Student: A methionine lies between the helical and strand parts of this site on EthD, the ethyl tert-butyl ether degradation protein.

The target sequence is: MIKVSVLYPNKAGVRFDLSYYCNEHMEIVRECLGAACKGIAVDAAISSDPLQPYCAIGHLFFDSVEVFQQAFAPHAERIMGDLPNFTDSQPLVQISDVLMAP

The starting nanobody is: QVQLVESGGALVQPGGSLRLSCAASGFDFSSSIMSWYRQAPGKEREWVAAILSKGGAPSYEDSVKGRFTISRDDARNTVYLQMNSLKPEDTAVYYCARLGLEGGRLYFYWGQGTQVTVSS

Computed backbone of the complex, before any changes:
């Protein structure tokens, strides 16, 4: 199992609409990726302290990198094109093996 | 400097065939997902086909399955779209597109497009 983490950097004045992200953007993601996406998790920074490196982090779970790439490629424009509706932050992406989970 | 240059668009009759090419430069082609999109007059751009990096499997939009074939030549930094059994509804500008991960960021680019017209 792999995880695609989308990390939204924290900076003074950053706009991030958590309600839209959880309720609207992730619905677009579910519609697009379907059964290939095994799970979604969203984290918000506990405080607005500028020492927090990210204001929000999204996690998408897949069986493999190939499954992720196959599912995402047809919908990349739609999913990435929705970002301005909730943030002006430019995210970082990390793809990881899930070695341990709760 | 990312460059994607599509070619091979033409006027063809229904039932005809075309092969589109996309020459790519300015990025790590072999690690990128390459795609074709199309935009018909008065419509939104739609995804047509994708081919994953490093010999990954191709995928297709339902209306082109069995008629179109995407392929890539990593040695020549080129992606192709073989289009067979063309229909008037395939008339569109066809765009080559790149999705890649560099320095932890996703990049999505497309070229200027090549016109395909299917008409008698």
């Amino acid at each position: 199992m792999i995880k695609v983490s989308v990390l939204y950097p924290n900076k003074a004045g950053v706009r991030f609409d958590l309600s839209y992200y959880c309720n609207e953007h992730m619905e677009i993601v579910r519609e697009c990726l379907g059964a290939a996406c095994k799970g979604i998790a969203v984290d918000a920074a506990i405080s607005s302290d500028p020492l927090q490196p990210y204001c929000a982090i999204g996690h998408l779970f897949f069986d493999s990198v190939e499954v992720f790439q196959q599912a995402f490629a047809p919908h990349a424009e739609r999913i990435m094109g929705d970002l301005p509706n909730f943030t002006d932050s430019q995210p970082l992406v990390q793809i990881s093996d899930v070695l341990m989970a709760p | 400097q990312v460059q994607l240059v599509e070619s091979g668009g033409a006027l063809v009759q229904p039932g005809g065939s075309l092969r589109l090419s996309c020459a790519a430069s300015g990025f790590d082609f072999s690690s990128s997902i390459m795609s074709w999109y199309r935009q018909a007059p008065g419509k939104e751009r739609e995804w047509v086909a994708a081919i994953l990096s490093k010999g990954g499997a191709p995928s297709y939009e339902d209306s082109v399955k069995g008629r179109f074939t995407i392929s890539r030549d990593d040695a020549r930094n080129t992606v192709y779209l073989q289009m067979n059994s063309l229909k008037p509804e395939d008339t569109a500008v066809y765009y080559c597109a790149r999705l890649g991960l560099e320095g932890g960021r996703l990049y999505f680019y497309w070229g200027q497009g090549t016109q395909v017209t299917v008409s008698s």

With both chains numbered sequentially, how do they meet?

Tutor: Every structure and binding outcome here is predicted by computation, not measured. That methionine, target M80, meets L106 and F108 of the binder's CDR3 loop, which also pairs with the target strand at V93. Binder I33 in CDR1 and L52 in CDR2 rest on the helix around target Q69.

Student: What does G55S+G104F do?

Tutor: It brings a predicted gain and becomes the working design. S55 in CDR2 brushes target E66, where glycine has no steady contact. F104 in CDR3 keeps the backbone hydrogen bond to target V93. Either replacement could be responsible.

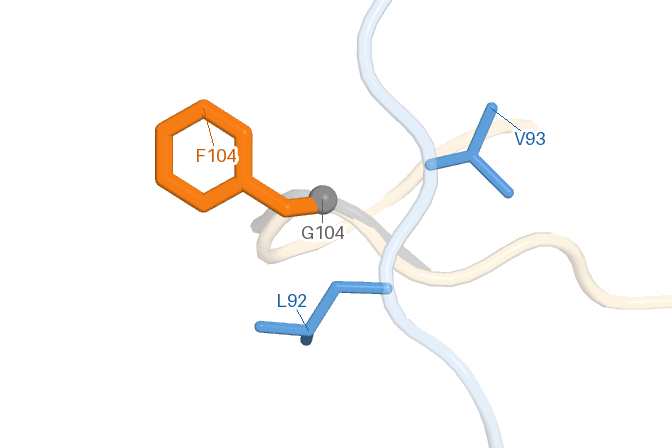
G104F beside target L92 and V93, with the old side chain gray, the new one orange and target residues blue. Only one of the repeated predictions is pictured each time, with dashes for its possible hydrogen bonds; only those that persist from model to model count as bonds in the text.

Student: How does R105L+L106W compare?

Tutor: It ranks far lower, with no reliable placement on the target. Binder R105 normally lies against target Q90 and L92, and L106 sits among target F72, M80 and V93. Tryptophan may overfill that hydrophobic space.

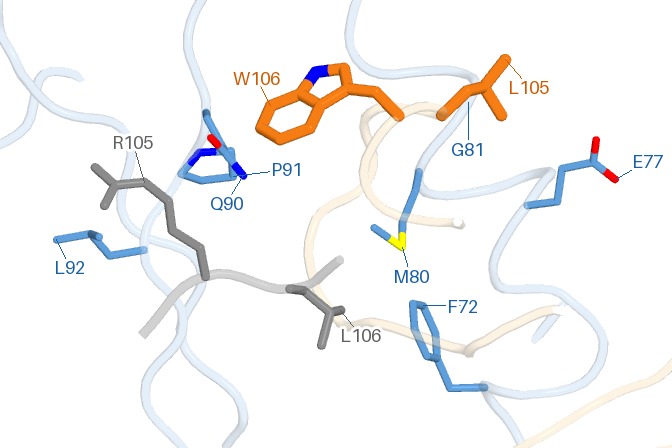
R105L+L106W laid onto the earlier pose, near target F72, M80, Q90 and L92.

Student: And F104M+R105N?

Tutor: A large predicted loss, with the binding geometry unresolved. Methionine could still make the backbone bond to target V93, but short, polar asparagine may not cover target Q90 and L92 as arginine's long chain does.

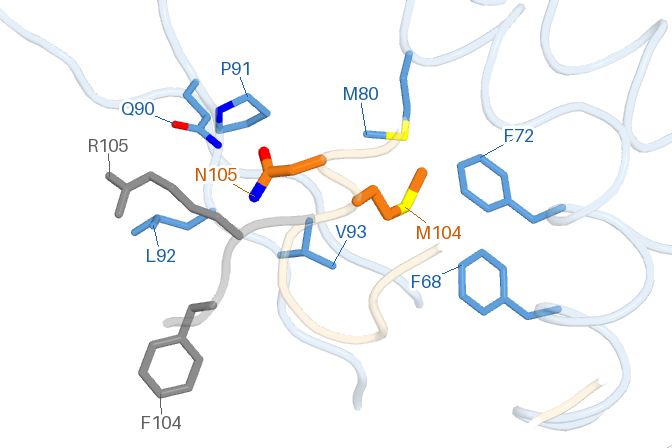
F104M+R105N laid onto the earlier pose, beside target Q90, L92 and V93.

Student: What about A50N+R105Y?

Tutor: It is predicted to bind far more weakly, in no dependable orientation. A50 in CDR2 just reaches target A73, so asparagine might crowd it. A rigid tyrosine ring may also fit poorly by target Q90 and L92.

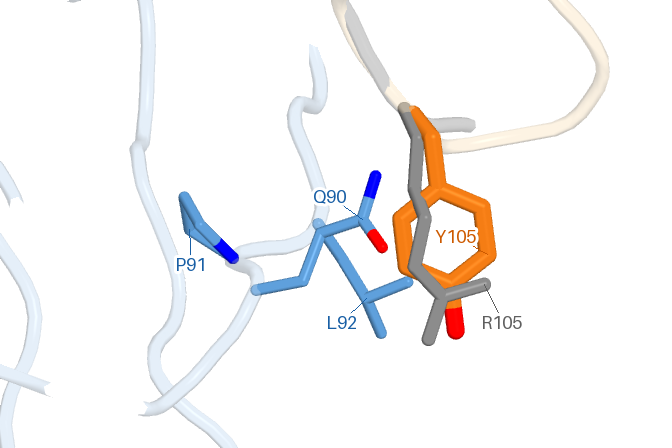
R105Y beside target Q90, P91 and L92.

Student: How does the round with I33E+L52D go?

Tutor: It ranks far lower, and its contacts are uncertain. In the working design, I33 rests on target Q69 and L52 spans target E66, Q69 and Q70. Carboxylates remove hydrophobic surface there and could repel E66.

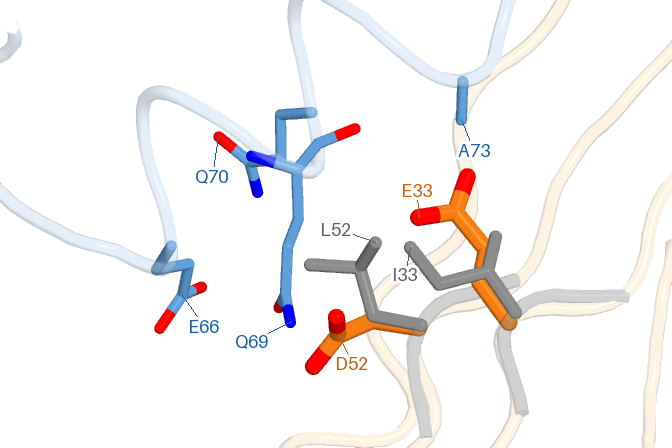
I33E+L52D laid onto the earlier pose, near target E66, Q69 and Q70.

Student: What happens with L99V+F104K?

Tutor: There is a large predicted loss and no trustworthy complex. L99 in CDR3 contacts target F72 and A76, which shorter valine may struggle to reach. Lysine also adds a charge near hydrophobic target V93, so the cause stays open.

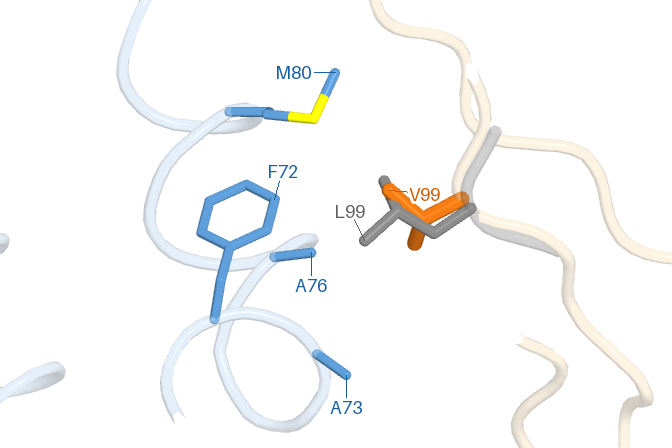
L99V near target F72, A73, A76 and M80.

Student: And I33T+F104G?

Tutor: This ranks far lower and cannot be placed reliably. Threonine offers target Q69 less hydrophobic surface than isoleucine. Glycine can bond to target V93, as it does at the start, which casts some suspicion on I33T.

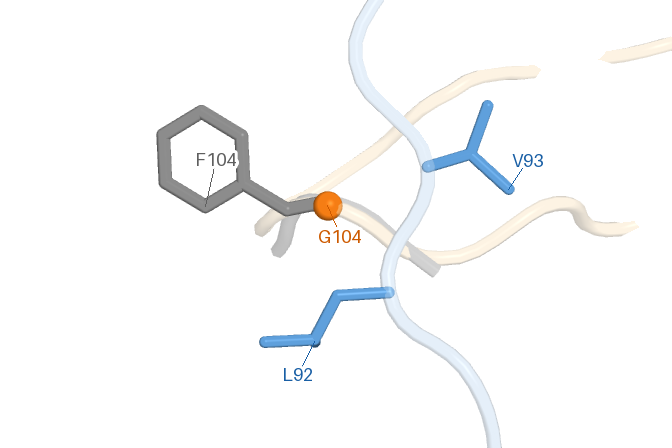
F104G beside target L92 and V93.

Student: What does I33L+L52Y give?

Tutor: Much weaker predicted binding, without a clear docking arrangement. Both side chains still offer hydrophobic surface, so I infer that branching or size matters against target E66, Q69 and Q70.

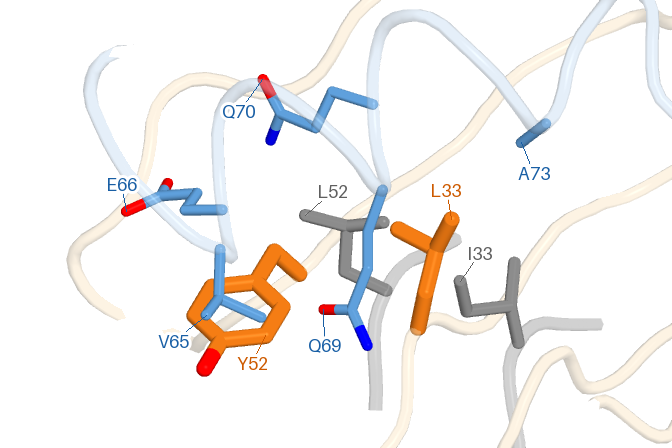
I33L+L52Y near target E66, Q69 and Q70.

Student: Where does L101I+F108L rank?

Tutor: About level, so the working design stays. Binder L101 leans on target V93, whereas isoleucine only grazes V93 and I95. L108 keeps phenylalanine's contacts with target A76, E77 and M80, suggesting the ring is dispensable. Binder S55 gains a hydrogen bond to target E66.

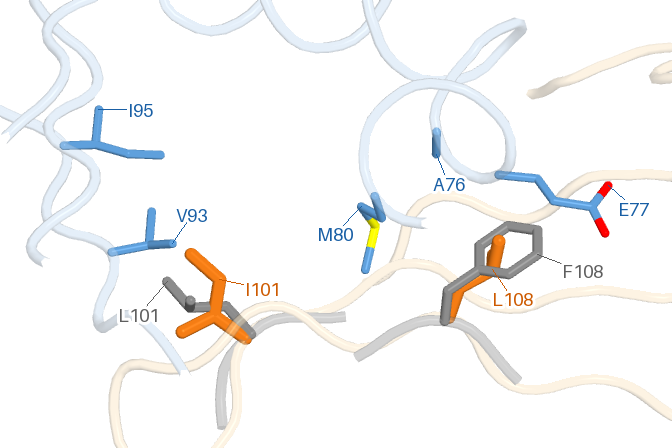
L101I+F108L with target A76, E77, M80, V93 and I95.

Student: And the round with F104G+Y107L?

Tutor: Predicted binding is essentially unchanged, and neither replacement is kept. The bond to target V93 survives, since it needs only backbone atoms. Binder position 107 loses just a glancing touch on target M80.

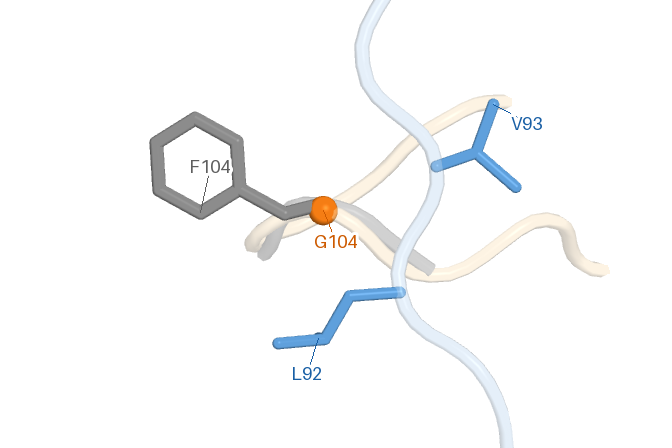
F104G next to target L92 and V93.

Student: What comes of G100A+F108I?

Tutor: A large predicted gain, and both enter the working design. A100, like glycine, has no steady target contact, while I108 still meets target A76, E77 and M80. Elsewhere, binder S55 hydrogen-bonds to target E66 and binder L99 gains contact with target A73. Alanine may stiffen CDR3, or isoleucine may fit the helix better; this round cannot separate them.

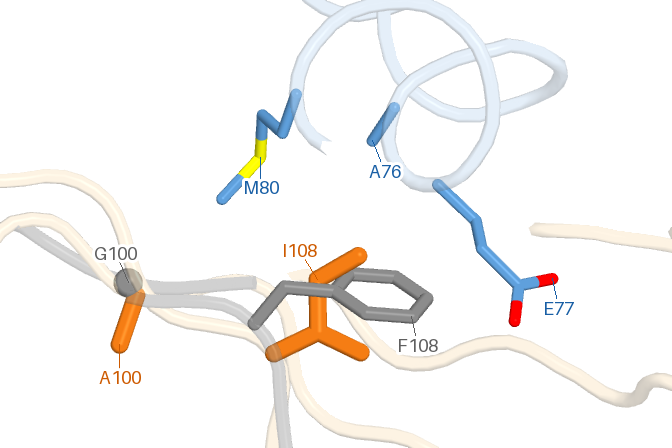
G100A+F108I near target A76, E77 and M80.

Student: How about R105W+L106V?

Tutor: It ranks far lower, leaving the bound arrangement in doubt. Valine may underfill leucine's place among target F72, M80 and V93, while tryptophan may be awkward where arginine meets target Q90 and L92.

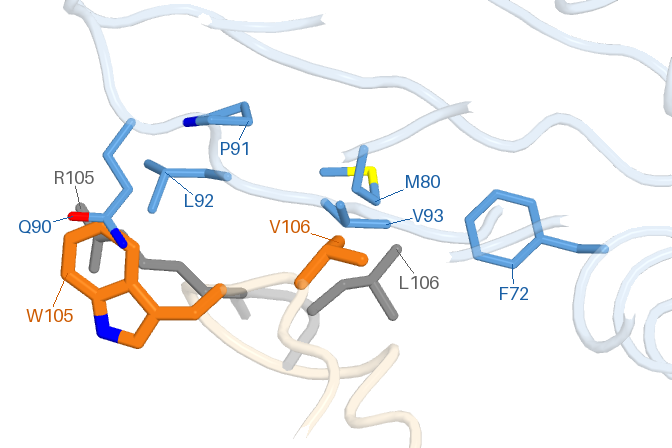
R105W+L106V with target F72, M80, Q90, L92 and V93.

Student: And L52D+F104Y?

Tutor: That is predicted to bind much more weakly. Y104 keeps the backbone bond and adds contact with target L92, but D52 only skims target Q69 and Q70 and no longer meets E66. Binder S55 loses its bond to E66, and binder L99 leaves target A73. Aspartate near a glutamate seems the likelier cause.

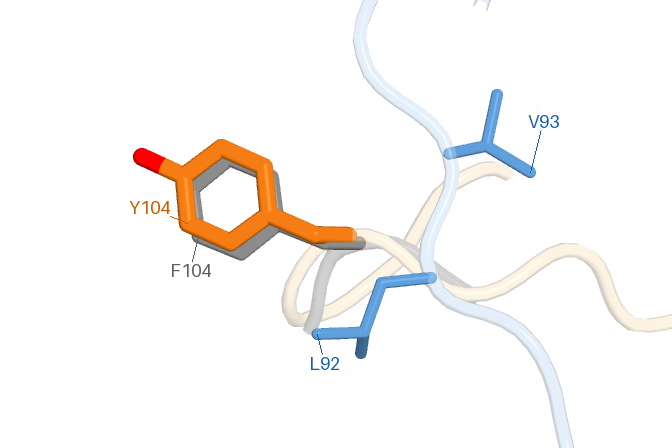
F104Y beside target L92 and V93.

Student: What does L101I+R105I do?

Tutor: It gives a predicted loss. I101 still rests on target V93, but I105 holds target Q90 without arginine's contact to L92, and binder L106 loses V93. Thinner coverage of the strand might contribute.

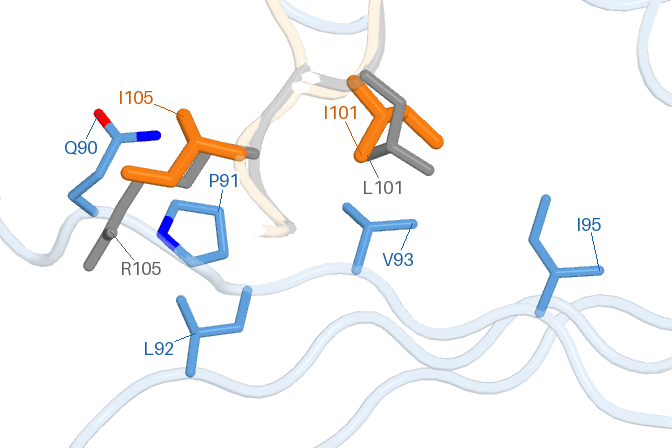
L101I+R105I along target Q90, L92, V93 and I95.

Student: How does L52P+I108L fare?

Tutor: It ranks far lower. Proline gives up leucine's contacts with target E66, Q69 and Q70, and L108 keeps target A76 and E77 but misses M80. Binder S55 and L99 lose target E66 and A76 respectively, although binder R45 reaches E77. Since leucine at 108 is tolerated earlier, I suspect the proline more.

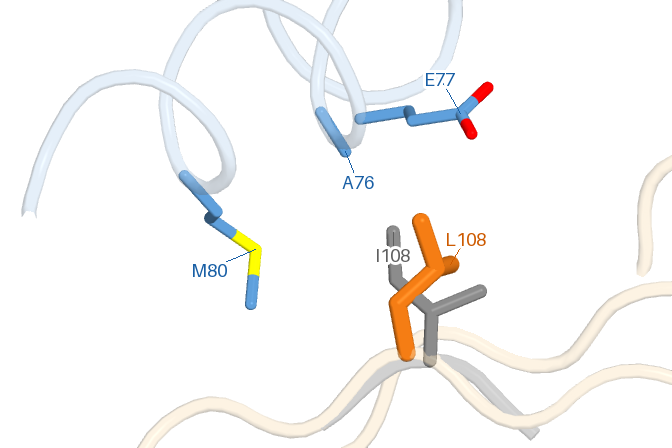
I108L beside target A76, E77 and M80.

Student: What about S53P+R105I?

Tutor: It is predicted to bind more tightly and becomes the working design. The contacts don't explain why: neither residue at binder position 53 steadily touches the target, I105 keeps only target Q90, and binder L99 and L106 lose target A73 and V93 respectively. R105I also appears in a losing pair, so proline may help by stiffening CDR2.

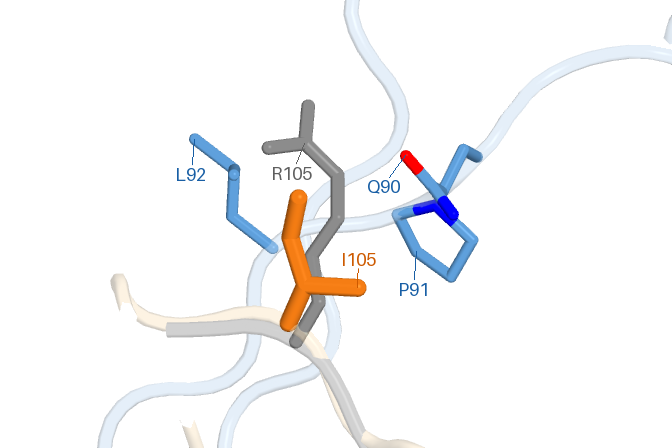
R105I beside target Q90, P91 and L92.

Student: And P53T+I108N?

Tutor: A large predicted loss, with no convincing placement. Asparagine puts a polar amide where isoleucine covers target A76, E77 and M80, and threonine would remove any rigidity that proline supplies. Either could hurt.

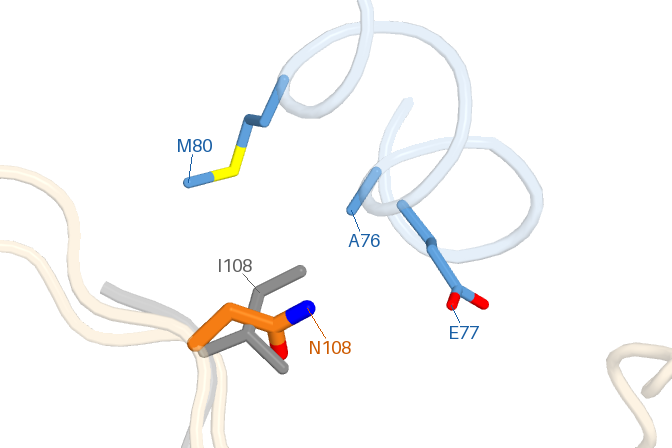
I108N near target A76, E77 and M80.

Student: Which design ranks highest overall?

Tutor: The one carrying S53P+G55S+G100A+G104F+R105I+F108I. It is predicted to bind far more tightly than the start, and its interface is modelled with confidence.

Its sequence is: QVQLVESGGALVQPGGSLRLSCAASGFDFSSSIMSWYRQAPGKEREWVAAILPKSGAPSYEDSVKGRFTISRDDARNTVYLQMNSLKPEDTAVYYCARLALEGFILYIYWGQGTQVTVSS

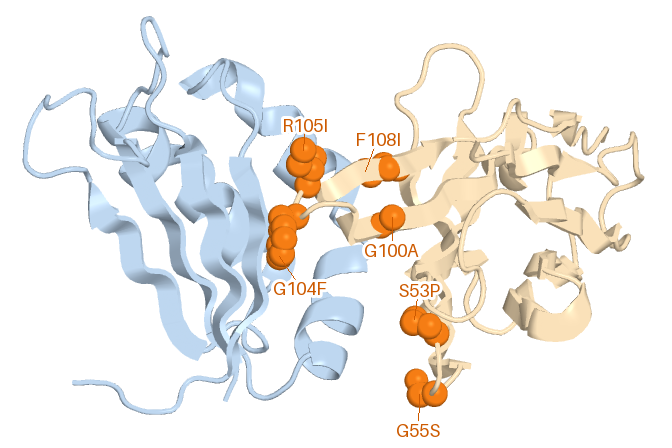
The final complex, with the target pale blue, the binder pale orange and side chains that differ from the start as orange spheres.

Student: So what does this target want from a binder?

Tutor: The predictions favor medium-sized aliphatic side chains at binder positions 99, 106 and 108, here two leucines and an isoleucine, covering target F72, A76 and M80. Along the strand, binder L101 meets target V93, F104 bonds to its backbone and lies against target L92, and I105 meets target Q90.

On the helix, they favor binder I33 and L52 around target Q69, with S55 hydrogen-bonding to target E66 and the backbone of binder P58 to target Q70. In the framework, W47 covers target P74, while Y37, W110 and a salt bridge from R45 surround target E77. Binder P53 and A100 may steady the loops without touching the target.

They disfavor acidic residues, tyrosine or proline at binder position 52, departures from I33, resizing L99 or L106, and a polar amide at 108. Because every replacement comes paired with another, each of these single-position preferences remains an inference.